Client: The target is a plasmid stabilization system protein from unclassified Bacteroidales, and the binder is a 68-residue minibinder.

Target sequence: MVVNWTDDSKRALRAISSYYHHVAGRETANKLVADIRRSVQRLERSPRMAPIDLLLEGLPERYRSLVVKKNFKVIYYIDEQEDCVYIIYVWDFRQDPKKLIGILNDWE

Starting design: MREKIEKAAVILSILADTYSARDPEIQRLRAALLALNRLVAAGGEGTPEGRRLLRRMRRSVEELEARR

How does this design sit on the target?

Consultant: The structures and outcomes we discuss are all computed by a model, so they are plausible but have not been measured. The binder has three helices. Helix 1 lays V10, I11 and I14 across a hydrophobic surface formed by the target's strand residues I75, I88, Y89 and W91 and helical residues L100, I103 and L104. Beside them, binder S13 and D17 make polar contacts with target K73. Helix 2 covers the target's stretch from L55 to P60, and helix 3 follows its C-terminal region from P97 to E108.

Client: Taking that as the working design, what do K7V and A21Y do together?

Consultant: K7, in helix 1, rests against target I103, while the loop residue A21 only grazes target L55. The pair is predicted to weaken binding. V7 keeps I103 and adds target W107, but Y21 makes little more of L55 than alanine does. Losing the positive charge near target D8 and D106 may be the cost, though the two substitutions cannot be separated.

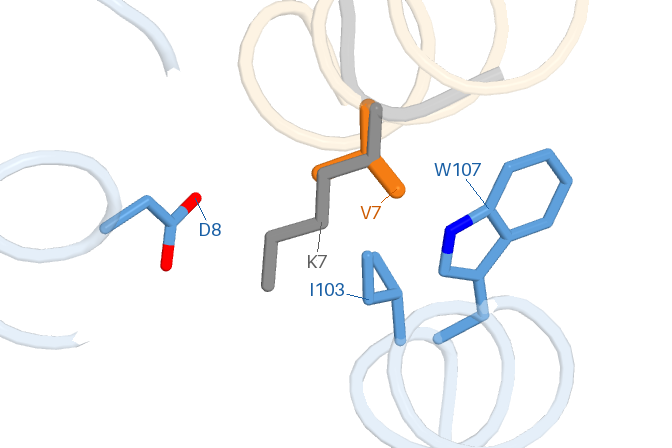
K7V beside target D8, I103 and W107, with the old side chain gray, the new one orange and the target's residues blue. The close-ups each come from a single predicted structure, whose polar contacts are dashed; the text follows the consensus of the predictions, so the two can differ.

Client: What about I11F with I14L?

Consultant: Both are in helix 1, where I11 touches target L100, I103 and L104, and I14 touches target Y89, W91 and L100. The calculation disfavors this variant. F11 trades target I103 for I101, and L14 keeps its partners and adds target I75. Both remain hydrophobic, which suggests that shape matters at one position or both.

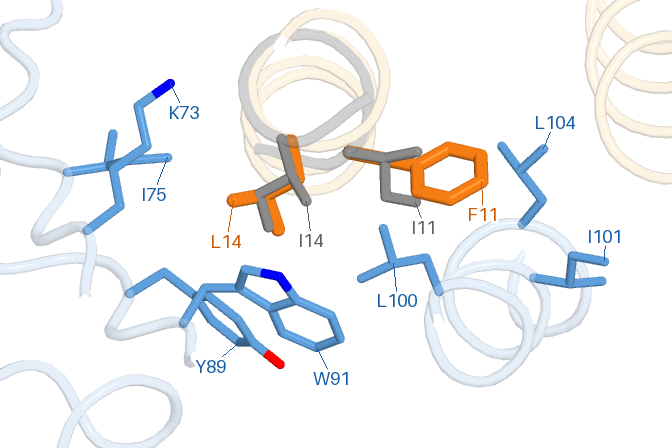
I11F and I14L with target I75, Y89, W91, L100, I101 and L104.

Client: And K4L with L12Y?

Consultant: In helix 1, K4 hydrogen-bonds to the backbone of target D106 and leans on target W107, while L12 meets target L55 and L56. Predicted binding is reduced. The new residues keep those nonpolar contacts, but leucine cannot make the lysine's hydrogen bond. The bonds from binder E6 to target Y63 and from the S13 backbone to target K73 also disappear, so lost polar contacts may be responsible.

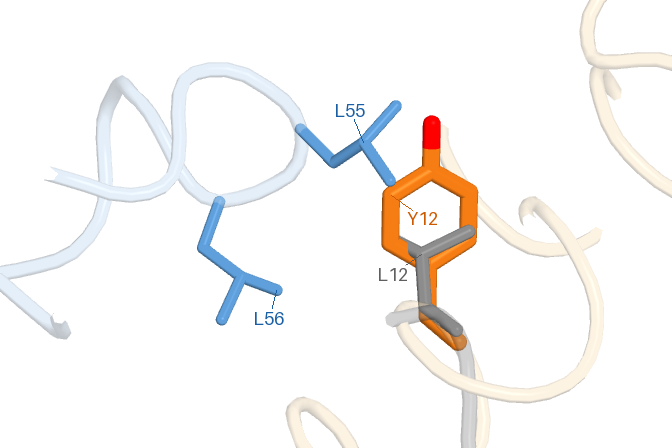
L12Y next to target L55 and L56.

Client: In helix 3, how do L54V and V61F fare?

Consultant: Binder L54 lies against target W107, and V61 against target I101 and L104. Predicted binding is essentially unchanged, so neither is carried forward. V54 still reaches W107, and F61 adds target L100, with no evident net benefit.

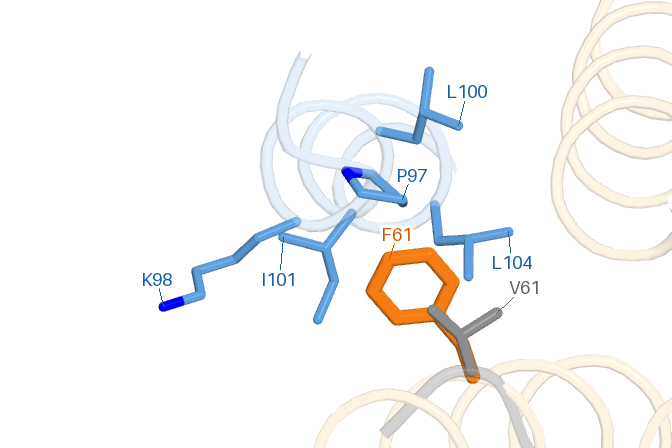
V61F among target P97, K98, L100, I101 and L104.

Client: What does I14W do alone?

Consultant: It replaces the isoleucine nestled against target Y89, W91 and L100. The predicted effect is negative. Tryptophan loses Y89 and extends toward target Q95, D96 and P97, and the S13 backbone loses its hydrogen bond to target K73. The ring is probably too large to sit where isoleucine does.

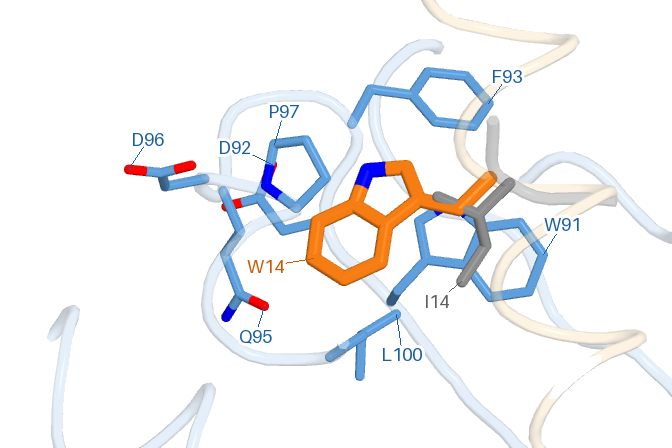
I14W with target W91, Q95, D96, P97 and L100.

Client: And V61P?

Consultant: This is again the helix 3 valine touching target I101 and L104. The calculation has no clear preference, and valine stays. Proline keeps both contacts. It usually disrupts helices, but a distortion this near the binder's end may matter little.

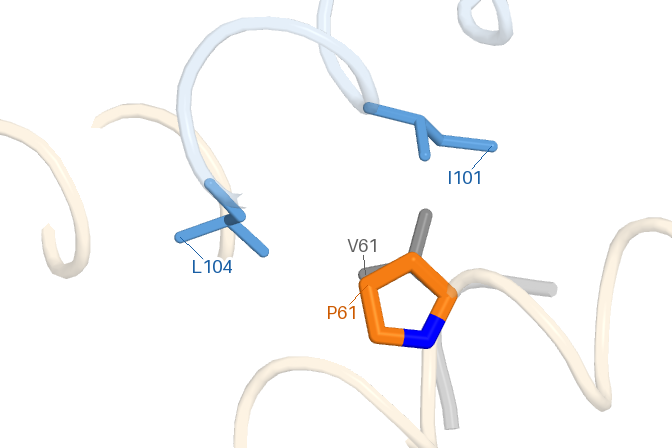
V61P facing target I101 and L104.

Client: What happens with E6H?

Consultant: E6, early in helix 1, hydrogen-bonds to target Y63 and lies against both that tyrosine and target I88. The substitution is predicted to strengthen binding and joins the working design. Histidine keeps those interactions and adds target E61 and Y77, while binder R2 gains a salt bridge to E61. A ring that can hydrogen-bond likely suits this tyrosine-lined patch better than a negative charge near E61. Helix 2 gives up some contacts, including those of N37 with target G58 and P60.

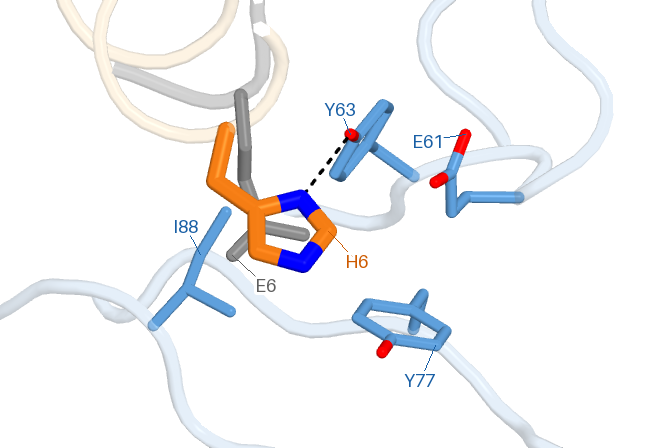
E6H among target E61, Y63, Y77 and I88.

Client: With H6 in place, what about L12M and L15F?

Consultant: In helix 1, L12 now touches target L56, and L15 only brushes target P97. Together the substitutions are disfavored by the calculation. M12 adds target L55 and F15 settles against P97, so the contacts do not explain the result.

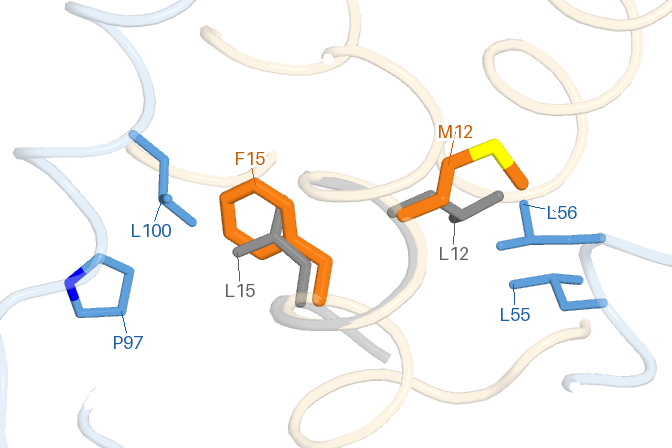
L12M and L15F with target L55, L56, P97 and L100.

Client: How about L36I with R58Y?

Consultant: L36, in helix 2, has no lasting contact with the target. R58, in helix 3, lies along target L104 and hydrogen-bonds to its backbone and to target N105. Predicted binding is reduced. Y58 preserves these interactions and I36 stays off the interface, but binder M57 loses target W107. That loss, or removing a positive charge near the target's acidic tail, could contribute, as could an internal effect of I36.

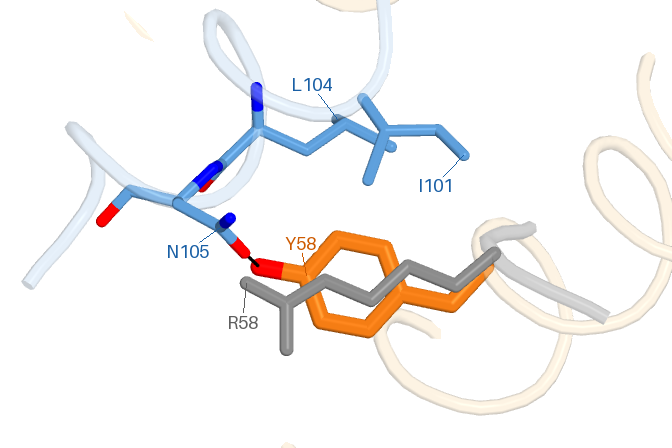
R58Y beside target I101, L104 and N105.

Client: And N37F?

Consultant: In the working design, this helix 2 asparagine touches target L59. The substitution is predicted to weaken binding. Phenylalanine adds target P60, but binder H6 loses target E61 and M57 loses target W107. Fitting a ring against this loop may shift the binder at the expense of other contacts.

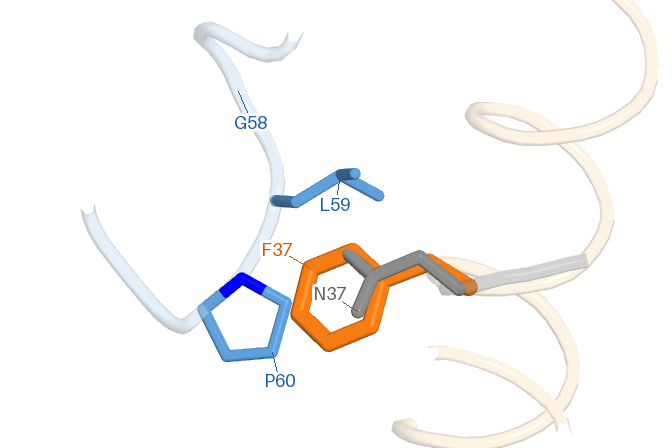
N37F at target G58, L59 and P60.

Client: What does A9L do?

Consultant: A9, in helix 1, sits against target L56 and Y63. The predicted effect is negative. Leucine also reaches target L59 and I88, while H6 loses target E61. The space probably fits a methyl group, and a larger side chain may nudge the helix out of position.

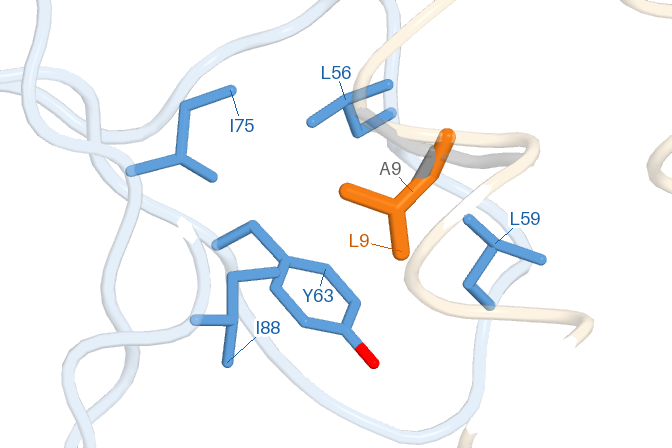
A9L surrounded by target L56, L59, Y63, I75 and I88.

Client: And A9F combined with D17W?

Consultant: A9 has those same neighbors, and D17, farther along helix 1, forms a salt bridge with target K73. Predicted binding is greatly reduced. F9 leaves target L56 and Y63 for L59, which binder L33 and N37 no longer touch. W17 lies against target K73 and F93 but cannot form the salt bridge. Crowding and the lost charge pair are both plausible causes, in unknown proportion.

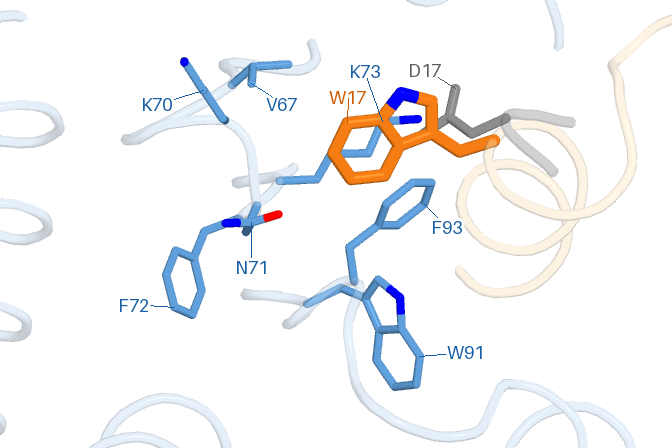
D17W near target K73, W91 and F93.

Client: What about L12I with L15K?

Consultant: L12 contacts target L56, and L15 is just within reach of target P97. Predicted binding stays about the same, and the working design keeps both leucines. I12 adds target L55, and K15 only skims target P97 and L100. Position 15 seems peripheral enough to accept a charge.

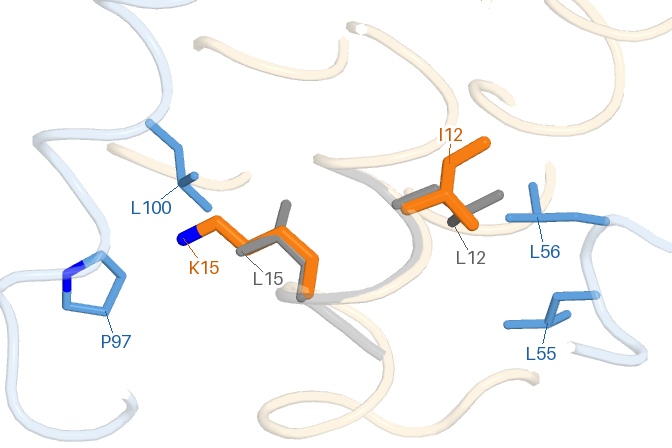
L12I and L15K with target L55, L56, P97 and L100.

Client: How does R2L fare?

Consultant: R2, in the loop before helix 1, makes the salt bridge with target E61. The calculation disfavors the substitution. Leucine touches target P60 instead, and nearby binder residues gain contacts with target P60 and W107. These apparently do not make up for the charge pair.

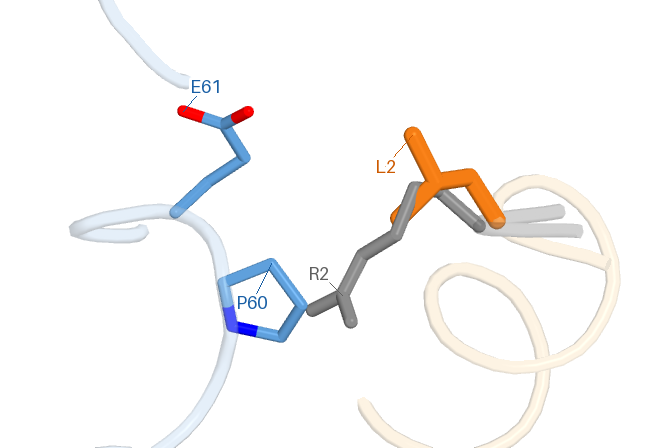
R2L beside target P60 and E61.

Client: And V10I?

Consultant: V10, in the middle of helix 1, faces target I75, I88 and Y89. The predicted effect is roughly neutral, so valine remains. Isoleucine keeps the same partners, and binder K7 gains a salt bridge with target D8. There seems to be room for another carbon but little reward for it.

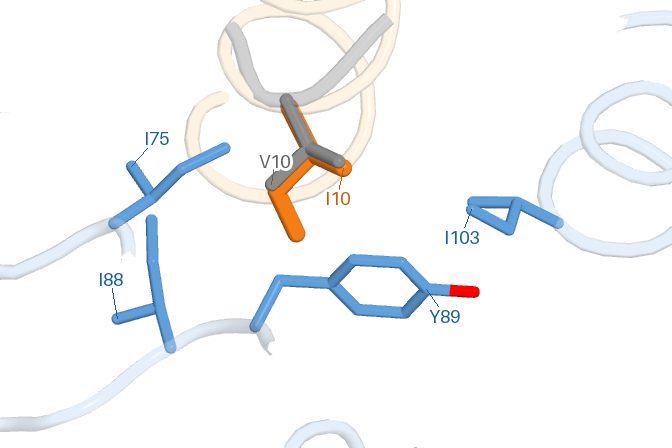
V10I against target I75, I88, Y89 and I103.

Client: What happens with I14E?

Consultant: I14 now sits among target I75, Y89, W91 and L100. This substitution is predicted to weaken binding severely. The model cannot place the binder with confidence, so there are no new contacts to describe. The likely reason is the cost of burying a carboxylate among nonpolar side chains.

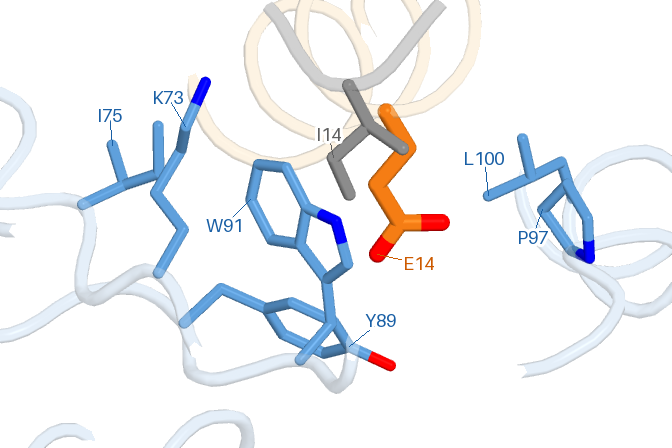
I14E with target K73, I75, Y89, W91 and L100.

Client: What about K7R with T18I?

Consultant: Both are in helix 1. K7 now touches target I103 and forms a salt bridge with target D106, while T18 makes only glancing contact with target P97. Predicted binding is improved, and both enter the working design. R7 keeps those interactions and adds a salt bridge with target D8, despite the like charge of target R11 nearby. I18 rests against P97. Arginine's broad charged group and isoleucine's nonpolar surface could each help, but neither is tested alone.

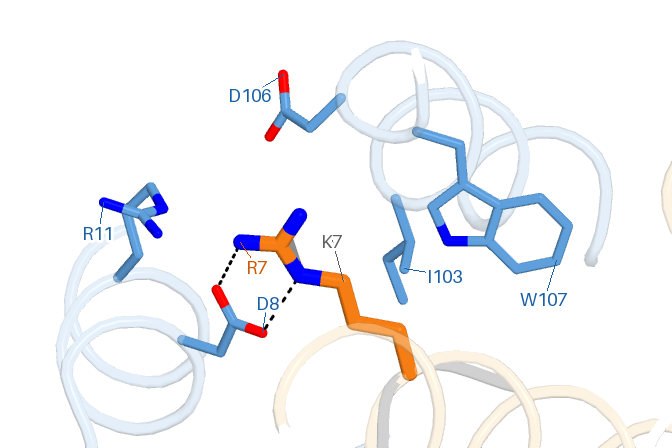
K7R among target D8, R11, I103, D106 and W107.

Client: On that background, what does V61I do?

Consultant: Here the helix 3 valine touches target L104. The predicted effect is negative. Isoleucine touches the same residue, so the contacts offer no explanation. Size alone is a doubtful cause, since the earlier variant containing phenylalanine is tolerated.

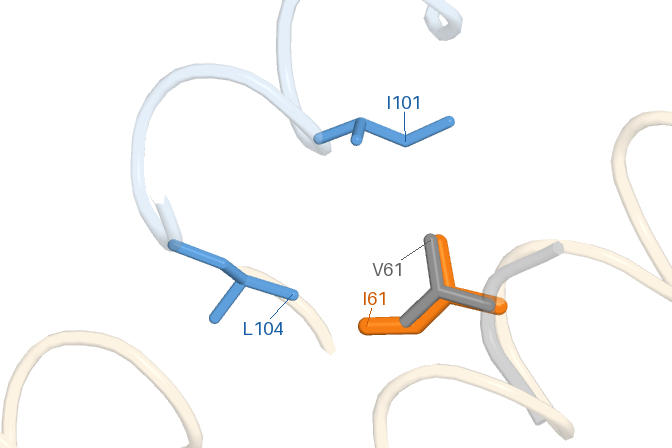
V61I facing target I101 and L104.

Client: And T47R with G50Y?

Consultant: T47 is in the loop before helix 3, G50 is within that helix, and neither has a persistent contact with the target. The pair is favored by the calculation and is carried forward. R47 and Y50 stay off the interface too, so direct contacts do not account for it. Replacing a flexible glycine may steady helix 3, but that is conjecture, and either substitution could be responsible.

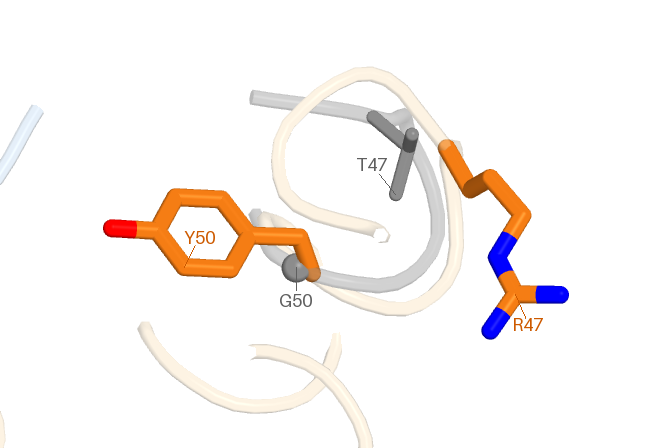
T47R and G50Y, with no target residue near enough to be drawn.

Client: Which design comes out best overall?

Consultant: The one carrying E6H, K7R, T18I, T47R and G50Y. Its predicted binding is greatly improved over the start, and its interface is modelled with confidence.

Final design: MREKIHRAAVILSILADIYSARDPEIQRLRAALLALNRLVAAGGEGRPEYRRLLRRMRRSVEELEARR

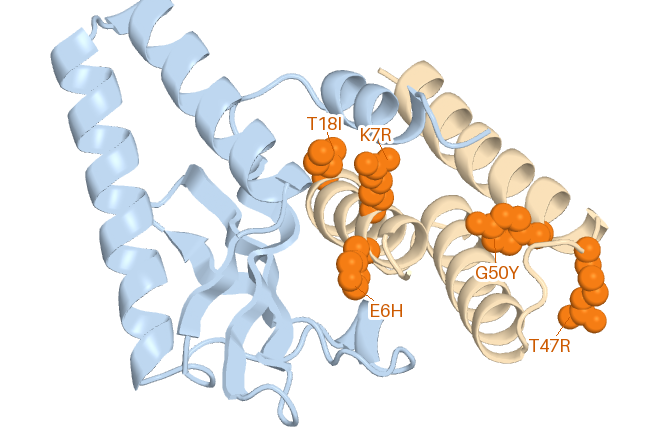
The whole final complex, with the target pale blue, the binder pale orange and the side chains that differ from the start as orange spheres.

Client: So what does this target want from a binder?

Consultant: The predictions favor a central helix with closely fitting nonpolar side chains: alanine at 9, valine or isoleucine at 10, and isoleucine at 11 and 14. Around that core they favor matched polar groups, with R2 paired to target E61, H6 against target Y63 and Y77, S13 bonded to target D53 and K73, and D17 paired to K73. Arginine at 7, between target D8 and D106, is favored together with isoleucine at 18, on target P97.

On the flanks, binder R30, L33, L34 and N37 cover the target's L55 to L59 stretch, while binder L54, M57, R58 and V61 hold target L104 and W107. Away from the interface, R47 and Y50 are favored as a pair.

The calculation argues against a negative charge or a large ring at 14, bulk at 9, phenylalanine at 37, and trading charged partners for hydrophobic ones. Larger side chains often touch more of this target without improving predicted binding.